Nanobody substitutions against a TfoX N-terminal domain-containing protein

The target is a TfoX N-terminal domain-containing protein from Nitrososphaerota.

Target sequence: MPNYHSLKNKVAEIPKVTTKPMFGYQCYSISGKFFVGFSNKNDWQVIIRLPKEEQQIAIKTNGIKPFSHGAKMGWIEVNSTLVTNNSALKWVKKGHEYAKSLAKQ

Starting nanobody, numbered sequentially along the chain: QVQLVESGGGLVQAGDSLRLSCAASGRTSSVYISGWFRQAPGKERERVASISRDGTSKDYADSVKGRFTISRDNAKRTLYLQMNTLKPEDTAVYYCAALTYNDNMYWGQGTQVTVSS

Predicted structure:
């Protein structure tokens, strides 16, 4: 429970984010662009949308791999039991920044 | 814009099989996740199955694993749900859904599946 729920609470505190369920994940978006999702089925599985360059860096970390349903879109899957809250939060913040940039385009 | 039209619903007996189809039209090349949802009266809509664009990644709700199979035919722009060993608990309106690269979610109008005991 510690990393998954703590991370979810921190994401919910980000100003102007909205949440809705998406294909088995409770997802959060900013300005209409999803950036993070929390599995409804597994309390360890977090998905985060990153620029492709950042995705390639992130997946070198133990516990992070491409998210199969969205790998071409820059999505990663984070096993929250294998990474620290600080590490996971850093990737979430990069995803949030990326989503804001996509909304401006 | 993506348009989705479900077909294949109906009234069947417990233990029967049924195959749902979802015809997609419009800007279907922008879809990267497709799936089936269902909603029984008085209940929230729930995900039944999802499939990646290339068909290599599939996921199912626990209640349908081993009984339902999602598949797609990209040439026909059609999504399928094969439903085997149907139970009265599977009674619901079944919706086809698509998620596009620009994060828009599209829904069909739904097709009723009723399973009598």
């Amino acid at each position: 429970m510690p990393n998954y729920h703590s991370l979810k609470n921190k994401v919910a505190e980000i100003p102007k984010v909205t949440t809705k369920p998406m294909f088995g994940y409770q997802c959060y978006s900013i300005s209409g662009k999803f950036f993070v999702g929390f599995s409804n089925k597994n309390d360890w599985q977090v998905i985060i949308r990153l620029p492709k360059e950042e995705q390639q860096i992130a997946i070198k970390t133990n516990g992070i791999k491409p998210f199969s349903h969205g790998a071409k879109m820059g999505w990663i899957e984070v096993n929250s039991t294998l990474v620290t809250n600080n590490s996971a939060l850093k990737w979430v913040k990069k995803g949030h920044e990326y989503a804001k940039s996509l909304a401006k385009q | 814009q993506v348009q989705l039209v479900e077909s294949g619903g109906g009234l069947v007996q417990a233990g029967d099989s049924l195959r749902l189809s979802c015809a997609a039209s419009g800007r279907t090349s922008s879809v990267y996740i497709s799936g089936w949802f269902r909603q029984a009266p008085g209940k929230e809509r729930e995900r039944v199955a999802s499939i990646s664009r290339d068909g290599t990644s599939k996921d199912y709700a626990d209640s349908v694993k081993g009984r339902f199979t999602i598949s797609r035919d990209n040439a026909k722009r059609t999504l399928y749900l094969q439903m085997n060993t149907l139970k009265p608990e599977d009674t619901a309106v079944y919706y086809c859904a698509a998620l596009t690269y620009n994060d828009n979610m599209y829904w069909g109008q739904g097709t009723q599946v009723t399973v009598s005991s």

All structures and binding effects are computational predictions, and none is measured experimentally.

Candidate 1. With serine 57 changed to leucine and tyrosine 101 to isoleucine, the binder is predicted to bind worse than the template (the best design so far, here the starting nanobody). Binder Ser57, in CDR2, hydrogen-bonds to target Ser68 and His69, while Tyr101, in CDR3, rests against target Met73. Leucine adds bulk and removes a hydroxyl, but the candidate has no reliable pose and neither substitution can be singled out.

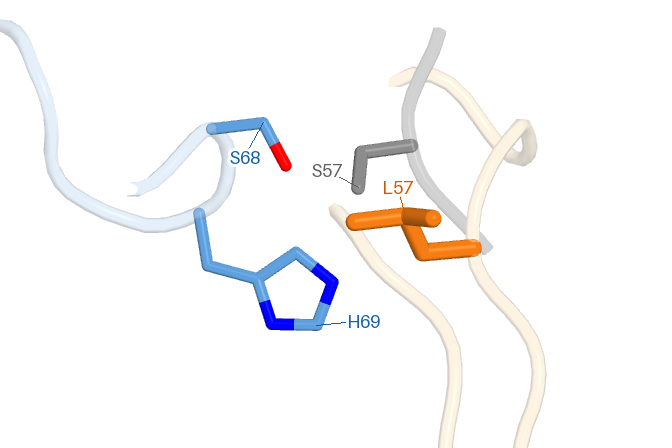
Serine 57 to leucine beside target Ser68 and His69, with the old side chain in gray, the new one in orange and target residues in blue. These views use one predicted model apiece and draw its polar contacts as dashes; some don't hold up in repeat predictions, and the text doesn't count them.

Candidate 2. For serine 50 to leucine with isoleucine 51 to serine, predicted affinity declines from the template. In CDR2, binder Ser50 lies against target Phe23 and hydrogen-bonds to His69, which binder Ile51 only grazes. The new complex is not modelled with confidence. Loss of the Ser50 hydroxyl could be responsible, as could a polar residue at 51 loosening the binder's own packing.

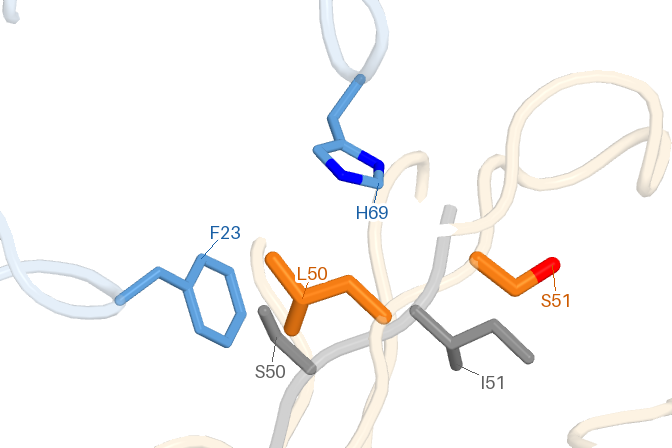
Serine 50 to leucine and isoleucine 51 to serine, with target Phe23 and His69.

Candidate 3. Serine 57 to histidine is predicted to reduce binding. No dependable pose emerges to replace the serine's hydrogen bonds with target Ser68 and His69. Histidine can also form hydrogen bonds, so the size of its ring, close against this target loop, is a plausible obstacle.

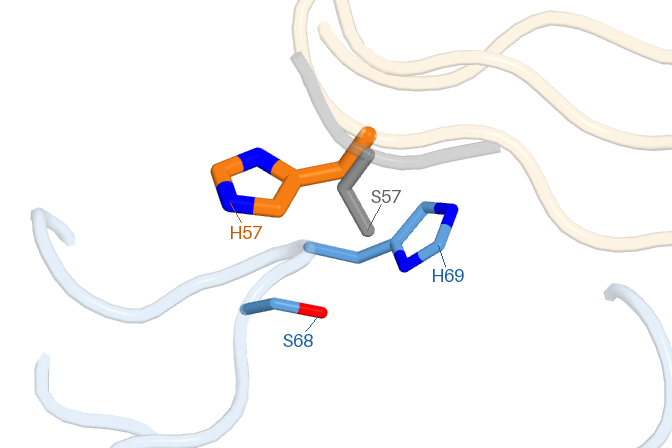
Serine 57 to histidine, with target Ser68 and His69.

Candidate 4. If serine 50 becomes tyrosine, the binder is expected to bind worse. Its placement on the target becomes uncertain. Tyrosine retains a hydroxyl but carries it on a long aromatic side chain, which probably cannot fit where serine meets target Phe23 and His69. The earlier leucine result is consistent with limited room here.

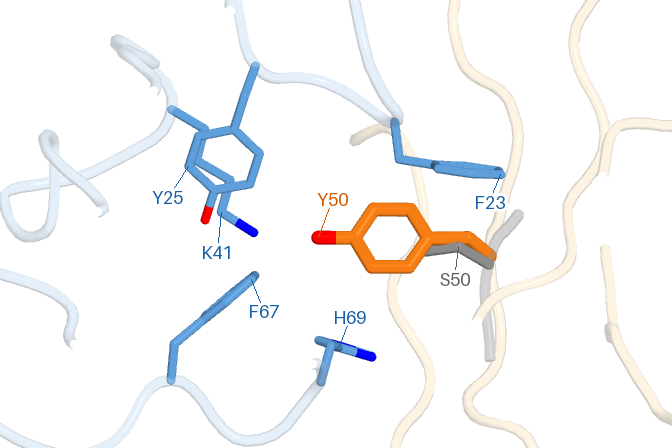
Serine 50 to tyrosine, with target Phe23, Tyr25, Lys41, Phe67 and His69.

Candidate 5. For aspartate 59 to asparagine, computed affinity falls below that of the template. Binder Asp59, in CDR2, makes only marginal contact with target Lys41, and the candidate lacks a trustworthy pose. Removing a negative charge near a lysine may weaken attraction, although so faint a contact does not establish the cause.

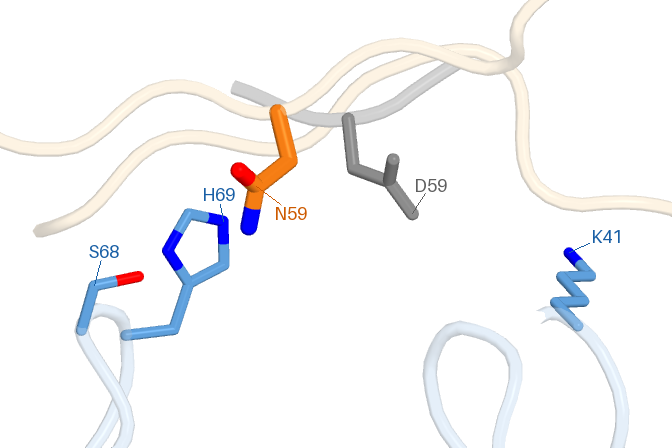
Aspartate 59 to asparagine, with target Lys41, Ser68 and His69.

Candidate 6. The prediction for aspartate 103 to serine is reduced binding. Binder Asp103, in CDR3, forms a salt bridge with target Arg49, lies against Phe34 and hydrogen-bonds to that residue's backbone. Serine is shorter and neutral, so it cannot supply the salt bridge, which may explain why no well-defined complex results.

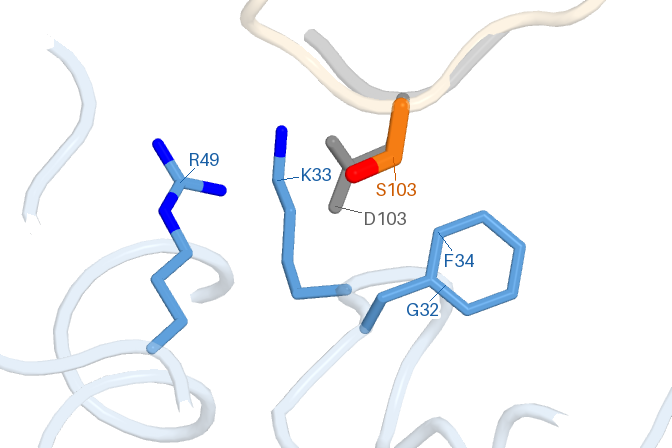
Aspartate 103 to serine, overlaid on the template's pose, with target Gly32, Lys33, Phe34 and Arg49.

Candidate 7. Given glycine 35 to proline and serine 52 to isoleucine, the binder is predicted to bind less well. Binder Gly35, in CDR1, brushes target Phe23, and Ser52, in CDR2, brushes target His69. These light contacts say little about why the pose becomes unreliable. Proline may distort the backbone or isoleucine may crowd the histidine, and the two effects are not separated.

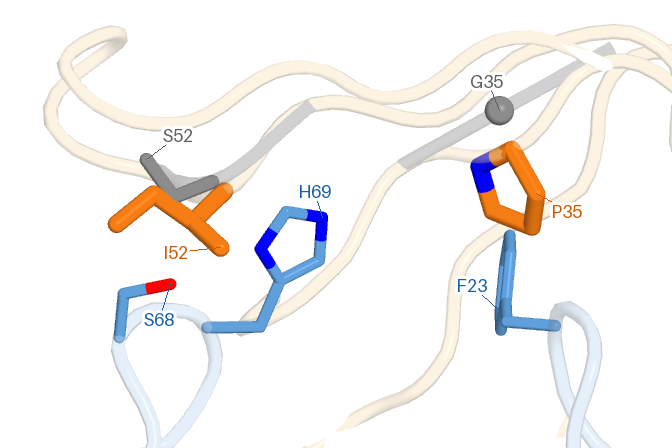
Serine 52 to isoleucine and glycine 35 to proline, overlaid on the template's pose, with target Phe23, Ser68 and His69.

Candidate 8. For leucine 99 to proline, modelled affinity declines. Binder Leu99, in CDR3, provides a hydrophobic surface for target Met22 and Phe23. Proline has less reach and restricts the backbone, so it may both weaken this packing and reshape the loop. The candidate cannot be placed with confidence.

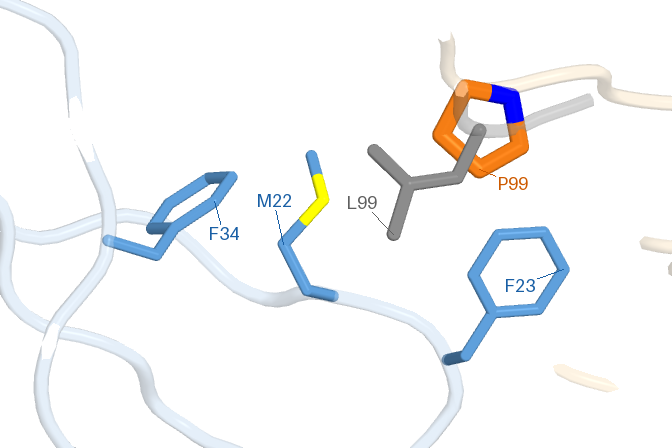
Leucine 99 to proline, overlaid on the template's pose, with target Met22, Phe23 and Phe34.

Candidate 9. Glycine 35 to asparagine with leucine 99 to aspartate is predicted to reduce binding. Both binder positions adjoin target Phe23, and Leu99 also covers Met22. The pair introduces polar and charged groups beside a nonpolar patch, where shedding water would be costly. No reliable pose is available, and the contribution of each substitution is unknown.

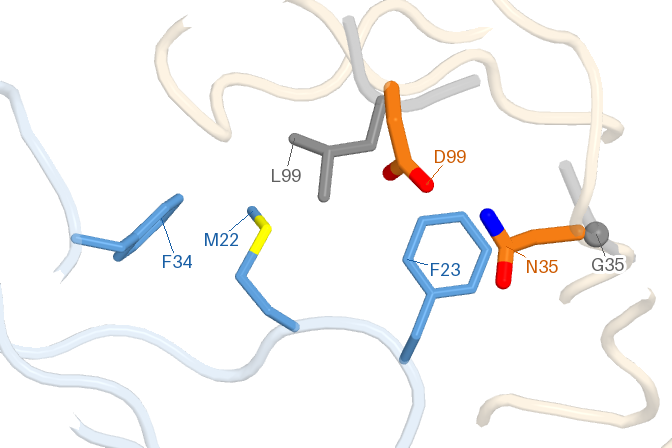
Leucine 99 to aspartate and glycine 35 to asparagine, overlaid on the template's pose, with target Met22, Phe23 and Phe34.

Candidate 10. If tyrosine 32 becomes histidine, the binder is expected to bind the target worse. Binder Tyr32, in CDR1, sits against target Gly70 and Met73, whereas the histidine variant has no settled placement. A smaller, more polar ring probably covers this surface less effectively.

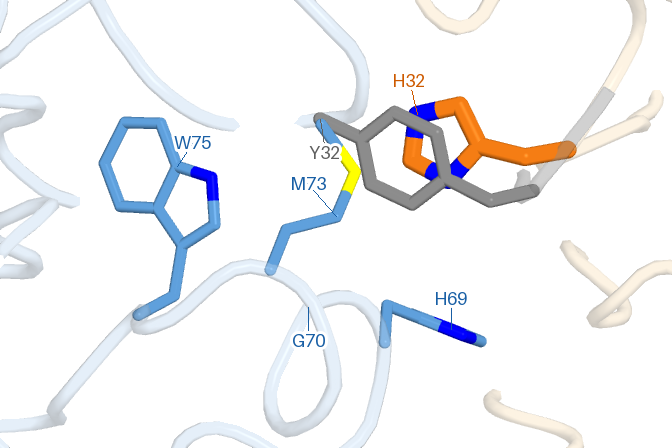
Tyrosine 32 to histidine, with target His69, Gly70, Met73 and Trp75.

Candidate 11. For aspartate 103 to asparagine with methionine 105 to arginine, predicted affinity drops below the template's. Asparagine lacks the charge that pairs with target Arg49, and arginine puts a positive charge where binder Met105, in CDR3, contacts target Met22 and Phe23. The pose is uncertain, and either change could account for the decline.

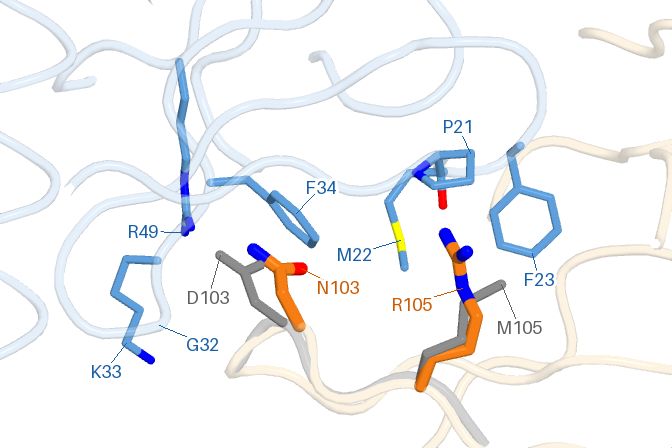
Aspartate 103 to asparagine and methionine 105 to arginine, overlaid on the template's pose, with target Pro21, Met22, Phe23, Gly32, Lys33, Phe34 and Arg49.

Candidate 12. The prediction for serine 57 to alanine is enhanced binding. Alanine gives up the hydrogen bonds to target Ser68 and His69 and simply packs against both residues, while binder Met105 loses contact with target Met22. Taken with the leucine and histidine results, this suggests that small size matters more than hydrogen bonding at position 57. The candidate becomes the template.

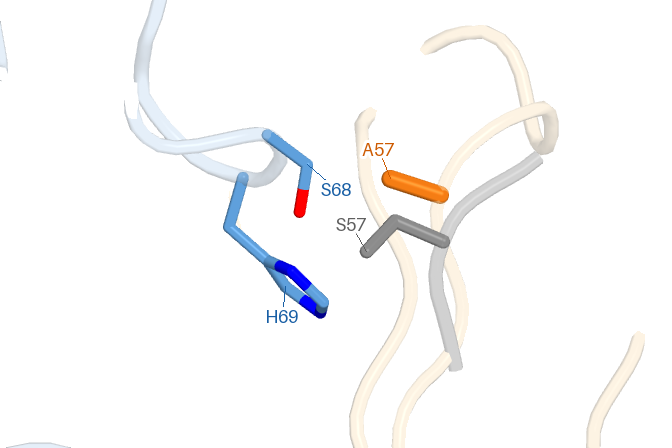
Serine 57 to alanine, with target Ser68 and His69.

Candidate 13. With tyrosine 101 changed to serine, the binder is predicted to bind better. Serine retains the contact with target Met73, so the aromatic ring appears dispensable, although the contacts do not explain the gain. The earlier isoleucine here was paired with leucine at 57 and says little about this position alone. Ser101 joins Ala57 in the template.

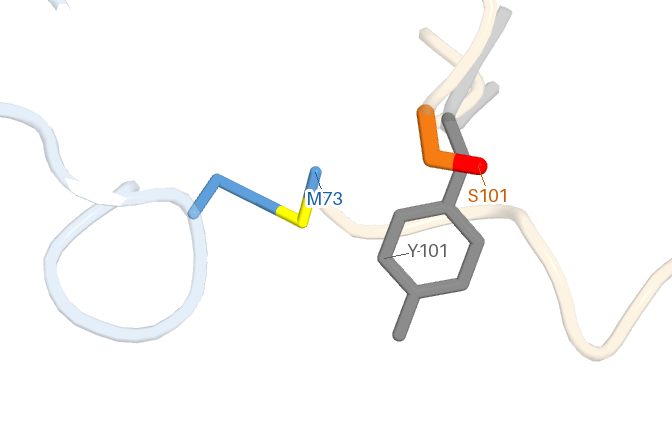
Tyrosine 101 to serine, with target Met73.

Candidate 14. For leucine 99 to isoleucine, computed affinity declines sharply. Isoleucine still contacts target Met22 and Phe23, but contacts that the current template makes elsewhere disappear. Binder Tyr32 loses its packing against target Gly70 and its hydrogen bond to Trp75, and binder Asp103 parts from target Lys33. Branching closer to the backbone may shift CDR3 and its neighbors, suggesting that this position depends on shape as well as hydrophobicity.

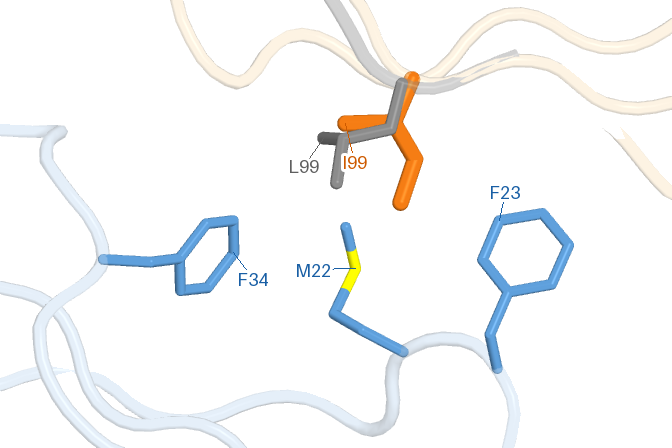
Leucine 99 to isoleucine, with target Met22, Phe23 and Phe34.

Candidate 15. Alanine 57 to arginine is predicted to reduce binding greatly. The close fit of alanine against target Ser68 and His69 gives way to an unresolved binding mode. Like leucine and histidine, arginine is much larger than alanine or serine, which points to crowding as the shared problem.

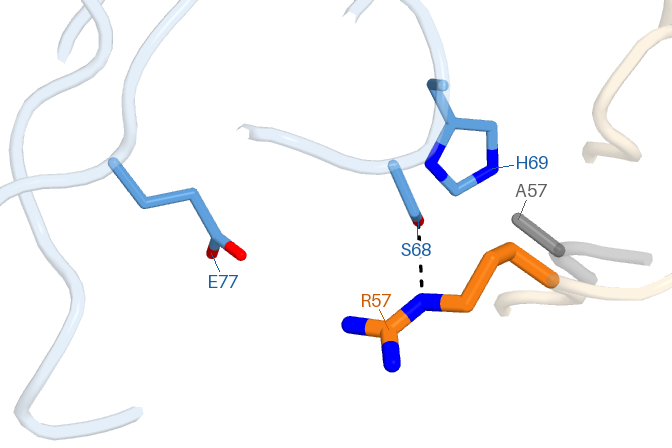
Alanine 57 to arginine, with target Ser68, His69 and Glu77.

Candidate 16. Given serine 52 to asparagine and threonine 100 to aspartate, the binder is expected to bind better. Binder Ser52 packs against target His69 in the current template, and asparagine does the same. Position 100, in CDR3, has no persistent target contact before or after. Binder Ala57 loses contact with His69, and Asp103 with target Lys33. These contacts do not explain the improvement, and neither substitution can be credited alone. Both enter the template.

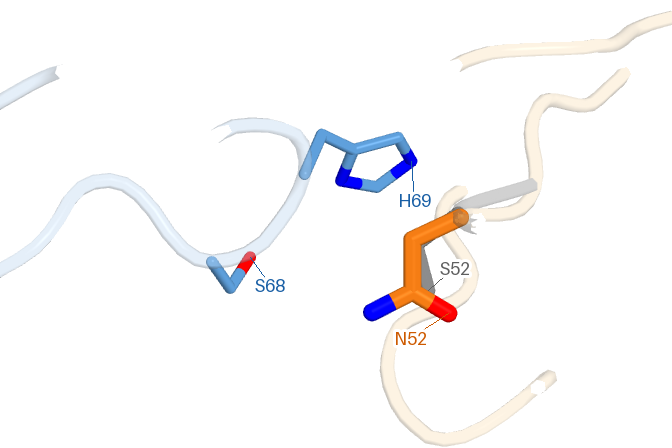
Serine 52 to asparagine, with target Ser68 and His69.

Candidate 17. For tyrosine 32 to serine, modelled affinity falls far below the template's. Binder Tyr32 rests on target Gly70 and Met73 and hydrogen-bonds to Trp75, while the serine variant yields no credible pose. Serine keeps a hydroxyl but has neither the ring nor the reach. Together with the histidine result, this suggests that the whole tyrosine side chain is useful.

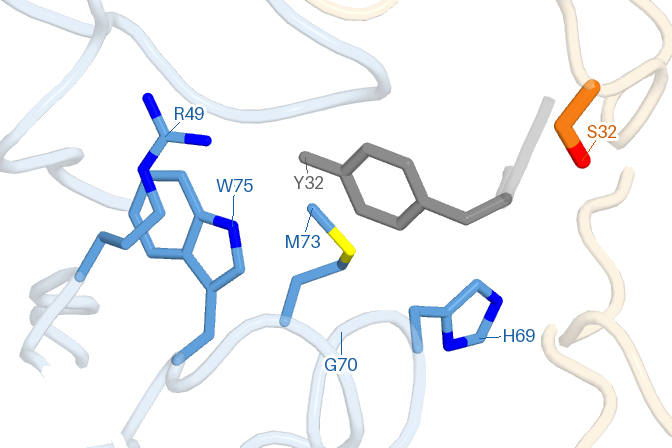
Tyrosine 32 to serine, overlaid on the template's pose, with target Arg49, His69, Gly70, Met73 and Trp75.

Candidate 18. The prediction for lysine 58 to glutamine with methionine 105 to leucine is enhanced binding. Position 58, in CDR2, only skims target His69 with either residue. Leucine preserves the nonpolar contact with target Phe23, and binder Asp103 regains contact with target Lys33. A better fit at 105 or less positive charge facing a lysine-rich target could help, but the two are not distinguished. Both substitutions are retained.

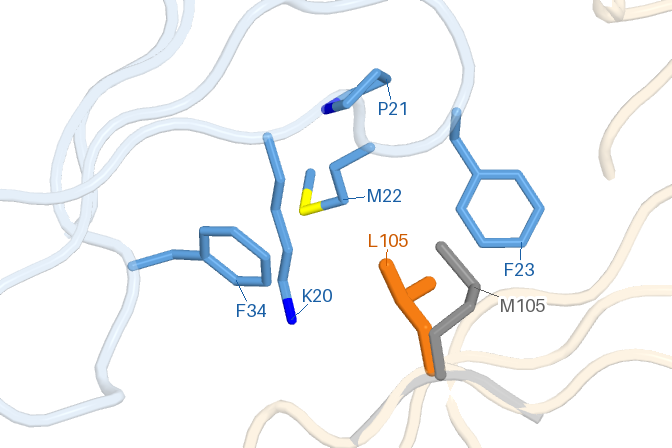
Methionine 105 to leucine, with target Lys20, Pro21, Met22, Phe23 and Phe34.

Candidate 18 is the best design overall, with a confidently modelled interface and much better predicted binding than the starting nanobody. It carries Asn52, Ala57, Gln58, Asp100, Ser101 and Leu105.

Final sequence: QVQLVESGGGLVQAGDSLRLSCAASGRTSSVYISGWFRQAPGKERERVASINRDGTAQDYADSVKGRFTISRDNAKRTLYLQMNTLKPEDTAVYYCAALDSNDNLYWGQGTQVTVSS

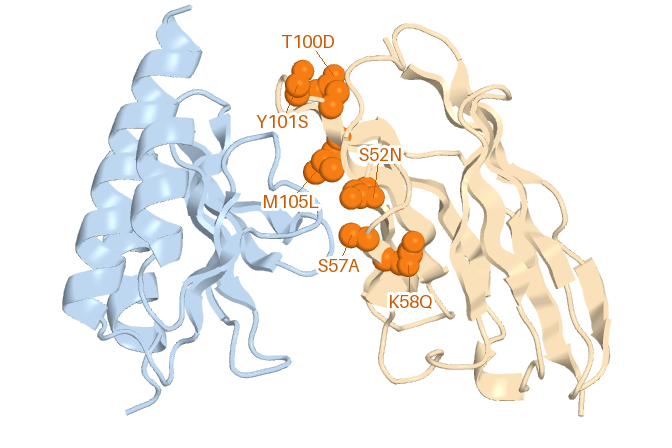
The final complex, with the target in pale blue, the binder in pale orange and the side chains that differ from the start as orange spheres.

The predictions favor a binder that encloses target Phe23, here using Ile33, Phe37, Arg47, Ser50, Ala97, Leu99 and Leu105. Leucine is the preferred residue among those tried at 99, where it also reaches target Met22, and a nonpolar side chain suits 105. Along the target loop containing Ser68 and His69, compact residues are favored: a hydrogen-bonding serine at binder position 50 and alanine at 57, with asparagine accommodated at 52. Binder Tyr32 covers target Gly70 and Met73 and hydrogen-bonds to Trp75, while serine suffices beside Met73 at position 101.

The predictions also favor keeping binder Asp103, which engages target Arg49 and the Phe34 backbone, and Asp59 near target Lys41. In the final model, binder Asp54 forms a salt bridge with target Lys72 and Asn102 makes a backbone hydrogen bond with target Lys33, although neither position is tested by substitution. The changes disfavored are bulk at 50 or 57, a smaller residue at 32, proline or isoleucine at 99, and loss of the negative charge at 59 or 103. New charges beside target Phe23 and replacement of binder Gly35 also look unfavorable, though that evidence comes only from paired substitutions.